# Fitting a nanobody loop to acetoacetate decarboxylase

This site on bacterial acetoacetate decarboxylase poses a problem of mixed chemistry. Its strands present nonpolar side chains among polar and charged ones, so a binder must cover greasy surface without burying polar groups unpaired. The structures and binding outcomes described here all come from computation, not measurement.

Target sequence: MSNHYEIQGQTVKLPVEVRDASSGTVMYRVDRQAACRIIPPEFEADESAPGQTQLCLVMVDYRDNDLGDYNEVGVVFFVRPKGQPEAEIGTYIHRLPVNQSFTQQAGLEIWGFPKTVEEIDFSVSENSATCVLTMGGEHALTLTLPRGGDAETAETPAVGYTLIEGSPHRIAFSRGGKQEGTHPGGDGVSLELGSHPMADELRSLGLPDLPPLLSSWSEHFFGTFGEVEKL

Starting nanobody: QLQLVESGGGLVQAGGSMRLSCAASGFTFTDNTGWHRQAPGKQRELVAKIEGGTTYYDDSVKGRFTISRDNTKNTVYLQMNSLKVEDTAVYYCAARRKYGQLSLFYWGQGTQVTVSS

Structure prediction before any mutation:
Amino acid sequence: MSNHYEIQGQTVKLPVEVRDASSGTVMYRVDRQAACRIIPPEFEADESAPGQTQLCLVMVDYRDNDLGDYNEVGVVFFVRPKGQPEAEIGTYIHRLPVNQSFTQQAGLEIWGFPKTVEEIDFSVSENSATCVLTMGGEHALTLTLPRGGDAETAETPAVGYTLIEGSPHRIAFSRGGKQEGTHPGGDGVSLELGSHPMADELRSLGLPDLPPLLSSWSEHFFGTFGEVEKL
Amino acid sequence: QLQLVESGGGLVQAGGSMRLSCAASGFTFTDNTGWHRQAPGKQRELVAKIEGGTTYYDDSVKGRFTISRDNTKNTVYLQMNSLKVEDTAVYYCAARRKYGQLSLFYWGQGTQVTVSS
Repeated sequence: MSNHYEIQGQTVKLPVEVRDASSGTVMYRVDRQAACRIIPPEFEADESAPGQTQLCLVMVDYRDNDLGDYNEVGVVFFVRPKGQPEAEIGTYIHRLPVNQSFTQQAGLEIWGFPKTVEEIDFSVSENSATCVLTMGGEHALTLTLPRGGDAETAETPAVGYTLIEGSPHRIAFSRGGKQEGTHPGGDGVSLELGSHPMADELRSLGLPDLPPLLSSWSEHFFGTFGEVEKL
Repeated sequence: QLQLVESGGGLVQAGGSMRLSCAASGFTFTDNTGWHRQAPGKQRELVAKIEGGTTYYDDSVKGRFTISRDNTKNTVYLQMNSLKVEDTAVYYCAARRKYGQLSLFYWGQGTQVTVSS
């Protein structure tokens, strides 16, 4: 196991630090069987209610990060390794478009993250933020989330799951932030889905018609992405 | 498997009392738990919650309902007094489990409360 990686002529050392970013999320409750058709068979979707699981869409503007300054959109499920009901719940990233080549290569090689280099337009107004994602020349989605909040959250460990060379792995990371808020329901949330296959996947889960559970905003997100452990 | 299971519902006369219970398995309740209800043809509405050590009650139940938590039994309760026909609904236990900045929401299947005149 290595804590140093050579990426595009630069050495990346673990843990990778995120020192300042803005992050918005929106949560949906979706049919668990539908999600299981998307999630690799090595993982099982968490059952948040009978027959249901949670889907998170994430949009991030990284301003100060060991991997550089870039935007990111995420399609995230919450899972455990198959057949391990006592394992810690963690994130599984199904799609992770970014608009910067260095992070695409680093994310894939270090953590097995499914990063692709795409066009992302991340814009911020006084009360909202909007992300326009174009993949392969096709509109994939436009997501608008409310901004704001006064909360602070201490840096807290969390778990991710990923596939590297077909094998399940566990990722240690941490997240915290300042000027954070939670916004109940779908007030201020807008999601438009385009023609790209990623949009078709989200439609198969009932988006954009399903009401959001809540959205959240972190004005000054920070944290780390750490080591990978084969399971 | 993480799971919430409600119990204690049933048929009760108006003016009566009833206590609902919600047992959690696969996780431990924190200070982010609550009860919701959904009457036929209506939207699900928050009834009561515990958040950050404080309680919230909807105005329609304030003074009549009490939410409480027993951490040793990993169980949340809703004591319902002076029940009205309008309280007839399916009652759902809900919990929030933190995952970094994100919240994971868990719900049970619900328990029917029917208040007859």

Numbering is sequential along each chain, not by an antibody scheme. Every substitution lies in the binder's third complementarity-determining region (CDR3), the loop that supplies most of the starting interface. Each step modifies the running best, initially the starting nanobody.

## Step 1: Tyr99→Phe + Leu104→Ile

Binder Tyr99 lies against target Phe78, Ala158, Phe173 and nearby residues, and hydrogen-bonds to target Thr91 and Val159. Binder Leu104 touches target Gln54, Phe78 and Ile89.

The variant is predicted to be affinity-enhancing and becomes the running best. Phe99 gives up the hydrogen bonds but meets target Phe78, Ile89, Gly90 and Ala158, while Ile104 retains only Phe78. Binder Gln101 and Ser103 gain backbone hydrogen bonds to target Ser216 and Gln54, respectively. The loop may settle better overall, though neither substitution can be credited alone.

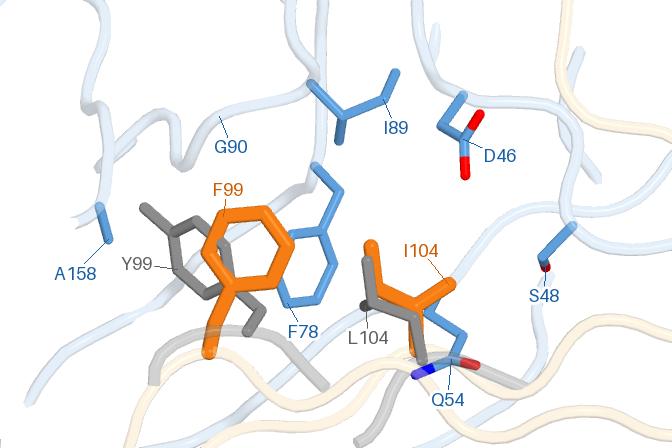
Tyr99→Phe + Leu104→Ile near target Phe78, Ile89 and Ala158, with old side chains gray, new ones orange and target residues blue. These views use one predicted model apiece and draw its polar contacts as dashes; the text counts only contacts that most of the models share.

## Step 2: Lys98→Arg

Binder Lys98 has no lasting contact with the target.

With arginine, the binder is expected to bind about as well as before, and the running best stands. Arg98 also finds no steady partner, which probably explains why exchanging one positive side chain for another matters little here.

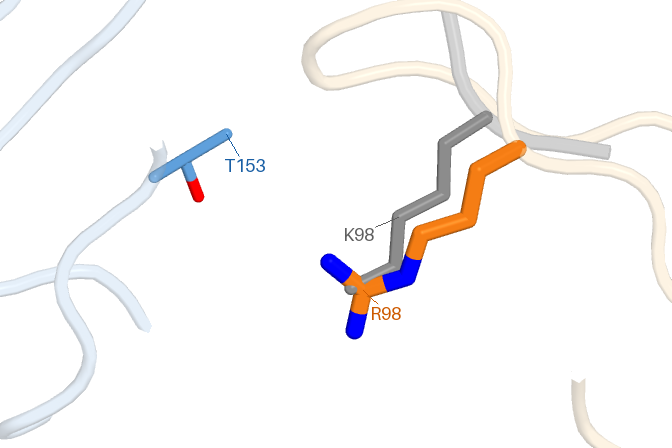
Lys98→Arg beside target Thr153.

## Step 3: Arg96→Glu + Phe99→Ser + Ser103→Gly

Binder Arg96 grazes target Thr182 and Leu214, Phe99 covers the patch around target Phe78, and the Ser103 backbone bonds to target Gln54.

Prediction places this variant far below the running best, with no reliable bound arrangement to inspect. Reversing a charge, removing an aromatic ring and loosening the backbone with glycine could each contribute.

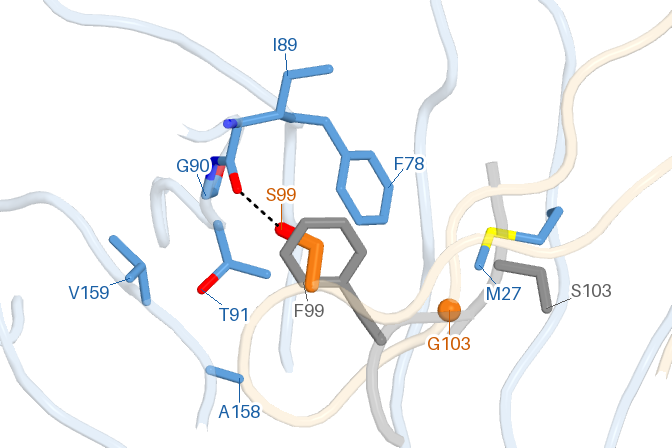
Phe99→Ser + Ser103→Gly with target Met27, Phe78 and Ala158.

## Step 4: Gly100→Asp + Phe105→Trp + Tyr106→Leu

Binder Gly100 brushes target Arg175. Phe105 rests on target Leu214 and bonds through its backbone to target Gln54, while Tyr106 touches target Ser48 and hydrogen-bonds to target Asp46.

The modelled interaction loses a great deal of strength against the running best, and the binder cannot be placed with confidence. Aspartate may restrict the loop, tryptophan may be too bulky, and leucine lacks tyrosine's hydroxyl, but these effects cannot be separated.

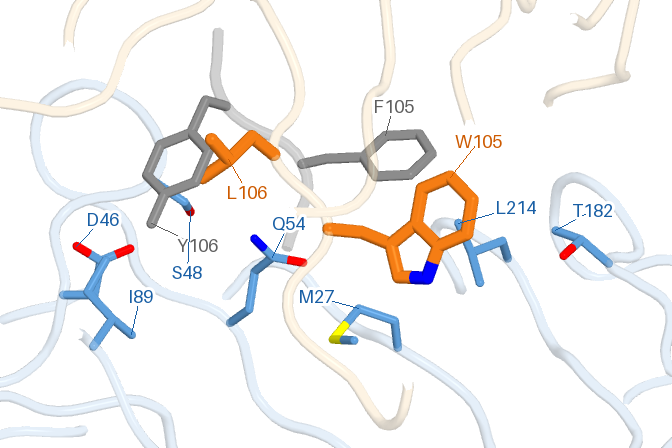
Phe105→Trp + Tyr106→Leu with target Asp46, Ser48, Gln54 and Leu214.

## Step 5: Lys98→Arg + Phe99→His + Ser103→Tyr

Binder Lys98 lacks a steady partner, Phe99 sits against target Phe78, Ile89, Gly90 and Ala158, and Ser103 offers only its backbone bond to target Gln54.

This variant is computed to be affinity-enhancing and is carried forward. Arg98 forms a salt bridge with target Glu180 and a hydrogen bond to target Thr153. His99 touches target Phe78, Ala158 and Val159, bonding to the Val159 backbone. Tyr103 keeps the backbone bond and covers target Met27, Thr182 and Leu214, although binder Gln101 lets go of target Ser23 and Ser216.

Arginine alone changes little in step 2, so its new contacts probably depend on the accompanying substitutions.

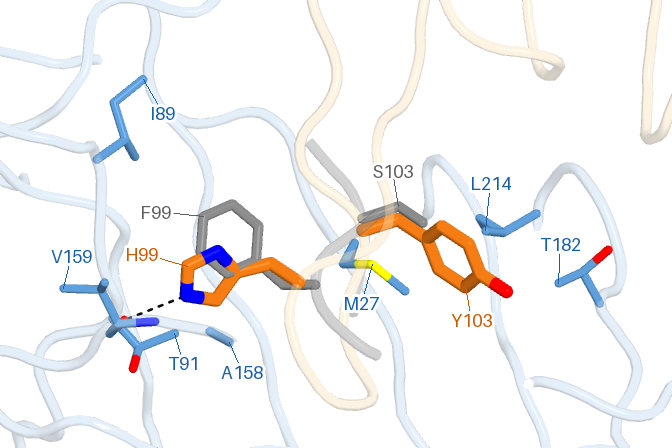
Phe99→His + Ser103→Tyr with target Met27, Val159, Thr182 and Leu214.

## Step 6: His99→Phe + Gln101→Gly + Tyr103→Gly

Binder His99 bonds to the backbone of target Val159, Gln101 hydrogen-bonds to target Arg175, and Tyr103 spans target Met27, Thr182 and Leu214.

The binder ends up binding far worse in the prediction, and no dependable complex emerges. Since phenylalanine is accommodated at position 99 in step 1, suspicion falls on the glycines, which remove side-chain contacts and make a loop costlier to order.

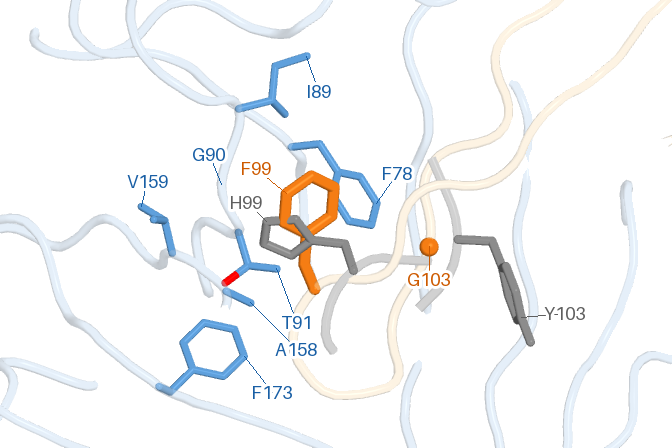
His99→Phe + Tyr103→Gly with target Phe78, Ala158 and Val159.

## Step 7: Arg98→Tyr

Binder Arg98 engages target Thr153 and pairs with target Glu180.

The calculation puts this variant far below the running best and leaves its placement uncertain. Here a single substitution is responsible. Tyrosine cannot form the salt bridge, and its rigid ring may fit poorly where a flexible side chain lay.

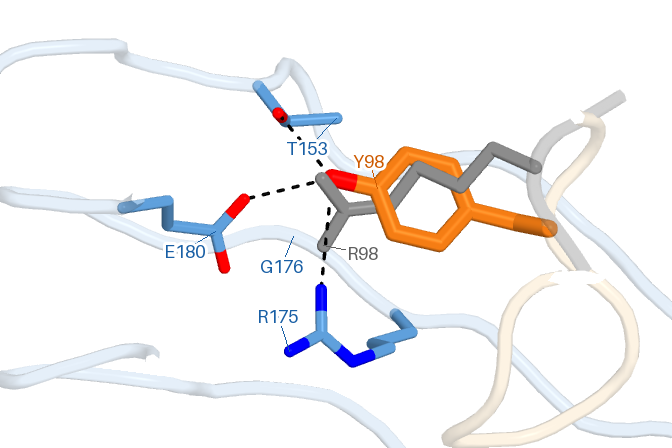
Arg98→Tyr with target Thr153, Arg175 and Glu180.

## Step 8: Arg96→Ser + Arg97→Leu + Ile104→Met

Binder Arg96 leans on target Leu214, Arg97 just reaches target Ile89, and Ile104 contacts target Phe78 and Ile89.

The predicted interaction roughly keeps the strength of the running best, which is retained. Ser96 and Leu97 make no persistent contacts, while Met104 keeps both of isoleucine's partners. This suggests that the two arginines are dispensable and that position 104 accepts another flexible nonpolar side chain.

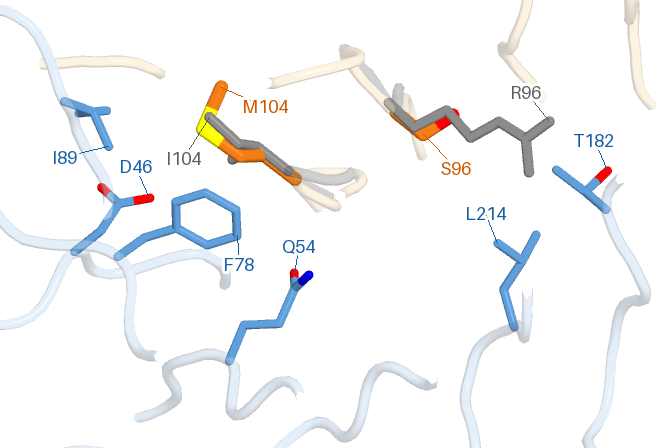
Arg96→Ser + Ile104→Met with target Phe78, Ile89 and Leu214.

## Step 9: Ile104→Phe + Phe105→Val

Binder Ile104 touches target Phe78 and Ile89, while Phe105 lies against target Gln54, Leu213 and Leu214.

The variant is predicted to be affinity-lowering and is set aside. Phe104 keeps the same partners, but Val105 retains only the backbone bond to target Gln54. Valine is probably too short to reach the two target leucines, though a cost from Phe104 cannot be excluded.

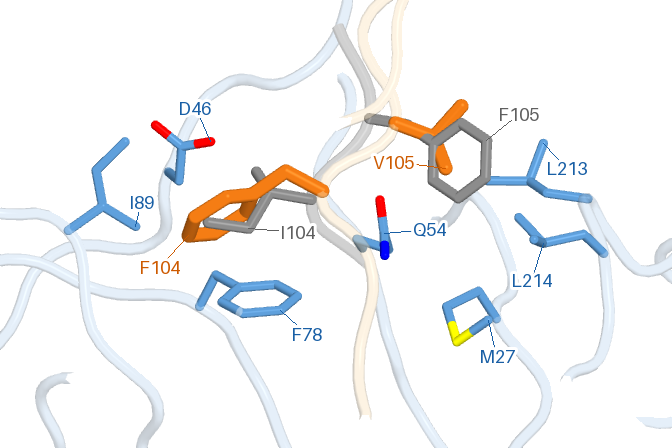
Ile104→Phe + Phe105→Val with target Phe78, Ile89, Leu213 and Leu214.

## Step 10: Arg96→Lys + Arg98→Gly

Binder Arg96 contacts target Leu214, and Arg98 holds target Thr153 and Glu180.

With this pair, the binder is expected to bind worse. Lys96 only skims target Thr182, and Gly98 loses both partners. Given the tolerance at position 96 in step 8, removing Arg98 is the likelier cause. The drop is smaller than with tyrosine, hinting that a ring at position 98 carries an extra cost.

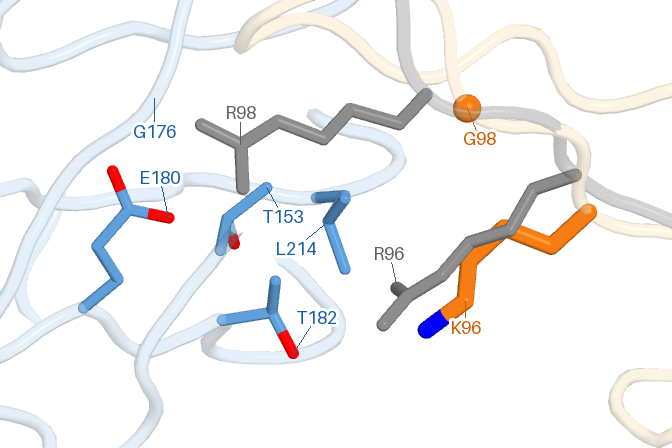
Arg96→Lys + Arg98→Gly with target Thr153, Glu180 and Leu214.

## Step 11: His99→Leu + Leu102→Glu

Binder His99 meets target Phe78, Ala158 and Val159, and Leu102 nestles among target Thr25, Cys56, Val76 and Phe78.

Modelling places the variant far below the running best, without a trustworthy binding geometry. Burying glutamate in such nonpolar surroundings would likely be expensive. Leu99 also lacks histidine's hydrogen-bonding ability, so the blame may be shared.

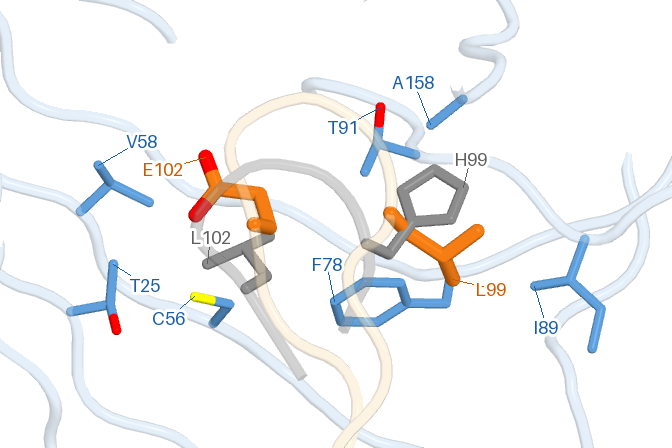
His99→Leu + Leu102→Glu with target Thr25, Cys56, Phe78 and Ala158.

## Step 12: Arg97→Glu + Ile104→Glu

Binder Arg97 lightly touches target Ile89, and Ile104 covers target Phe78 and Ile89.

The computed interaction is far weaker than that of the running best, and no convincing complex results. Step 8 suggests that Arg97 is replaceable, so a charge at the greasy position 104 is the more plausible problem, although Glu97 may also hurt.

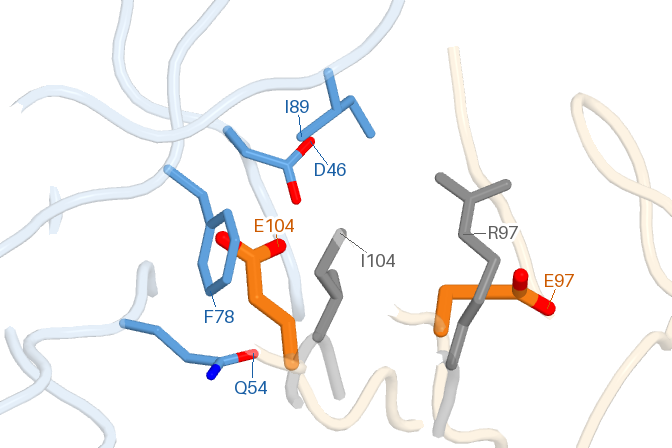
Arg97→Glu + Ile104→Glu laid onto the earlier design's pose, with target Asp46, Gln54, Phe78 and Ile89.

## Step 13: Arg98→Phe + Ile104→Val + Phe105→Val

Binder Arg98 pairs with target Glu180, Ile104 meets target Phe78 and Ile89, and Phe105 covers target Gln54, Leu213 and Leu214.

The variant is predicted to be strongly affinity-lowering, and it docks differently. Phe98 moves to target Met27, Gln54 and Phe78, Val104 touches target Thr156, and Val105 has no stable contact. Losing the salt bridge while shrinking two nonpolar side chains may undermine the original arrangement.

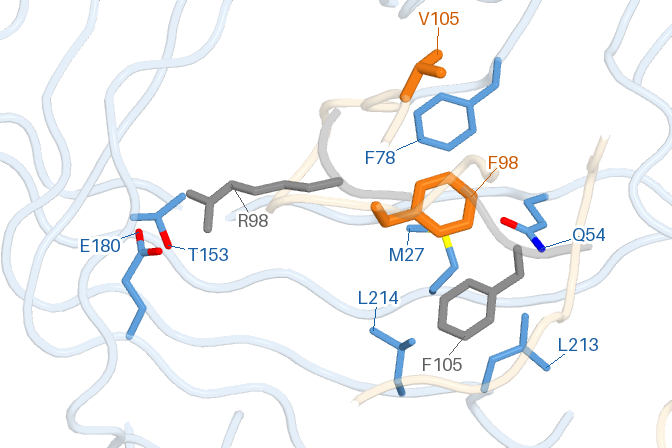
Arg98→Phe + Phe105→Val with target Met27, Phe78, Glu180 and Leu214.

## Step 14: Phe105→Leu

Binder Phe105 rests against target Gln54, Leu213 and Leu214, with a backbone bond to that glutamine.

With leucine, the binder is predicted to bind better, and this becomes the running best. Leu105 keeps both target leucines and the bond to target Gln54, adding a backbone bond to target Arg29. Binder framework residues Gln1 and Leu2 gain contacts with target Glu47, and binder Arg44 no longer sits close to the like-charged target Arg29. Binder Arg96 and Tyr106 lose some packing.

Leucine apparently preserves the reach that valine lacks while letting the nanobody sit more comfortably.

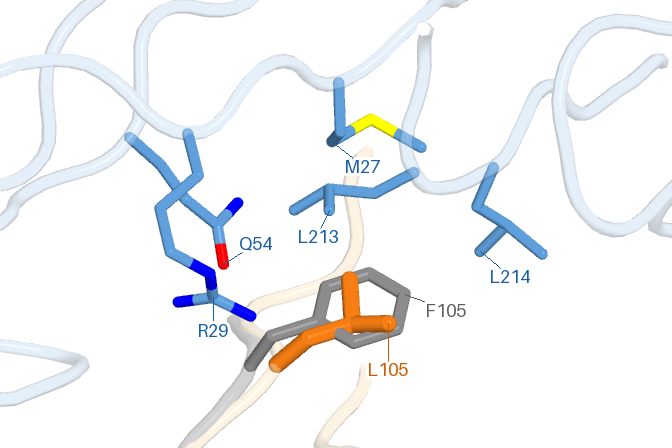
Phe105→Leu with target Arg29, Gln54, Leu213 and Leu214.

## Step 15: Arg96→Leu + Ile104→Leu + Leu105→Thr

Binder Arg96 now grazes target Thr182 and Leu214, and Ile104 touches target Phe78. Leu105 covers target Leu213 and Leu214 and bonds to target Arg29 and Gln54.

Prediction places the variant far below the running best. Leu96 and Leu104 gain some packing, but Thr105 holds only target Gln54, and the contacts just gained by binder Gln1 and Leu2 disappear. As with valine, a short, branched side chain at position 105 is the likeliest culprit, though it is not tested alone.

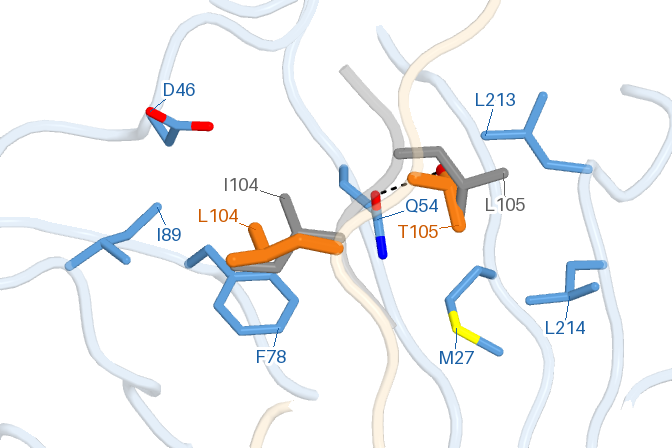
Ile104→Leu + Leu105→Thr with target Gln54, Phe78, Leu213 and Leu214.

## What this target wants

The best design overall comes from step 14 and is predicted to bind far better than the start. It carries Lys98→Arg + Tyr99→His + Ser103→Tyr + Leu104→Ile + Phe105→Leu.

Final nanobody: QLQLVESGGGLVQAGGSMRLSCAASGFTFTDNTGWHRQAPGKQRELVAKIEGGTTYYDDSVKGRFTISRDNTKNTVYLQMNSLKVEDTAVYYCAARRRHGQLYILYWGQGTQVTVSS

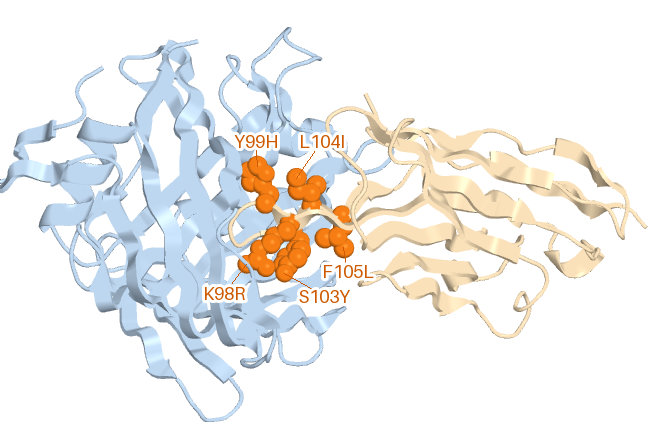
The final complex, with the target pale blue, the binder pale orange and side chains that differ from the start as orange spheres.

The predictions favor a largely nonpolar stretch of CDR3 laid across the target's strands. Binder Leu102 and a nonpolar residue at 104, such as isoleucine or methionine, cover the region around target Phe78. Binder Tyr103 spans target Met27, Thr182 and Leu214. At binder position 105, leucine reaches target Leu213 and Leu214 and outperforms phenylalanine in a direct comparison.

Around this core, the favored design pairs binder Arg98 with target Glu180 and places a ring at position 99, where histidine also bonds to the backbone of target Val159. Binder backbone bonds to target Arg29, Ser48 and Gln54 add support, while binder positions 96 and 97 appear more forgiving.

The predictions disfavor aromatic residues or glycine at binder position 98, glutamate at 102 or 104, glycine at 103, and valine or threonine at 105. Apart from Arg98→Tyr, these warnings come from combined substitutions, so each remains an inference about the individual position.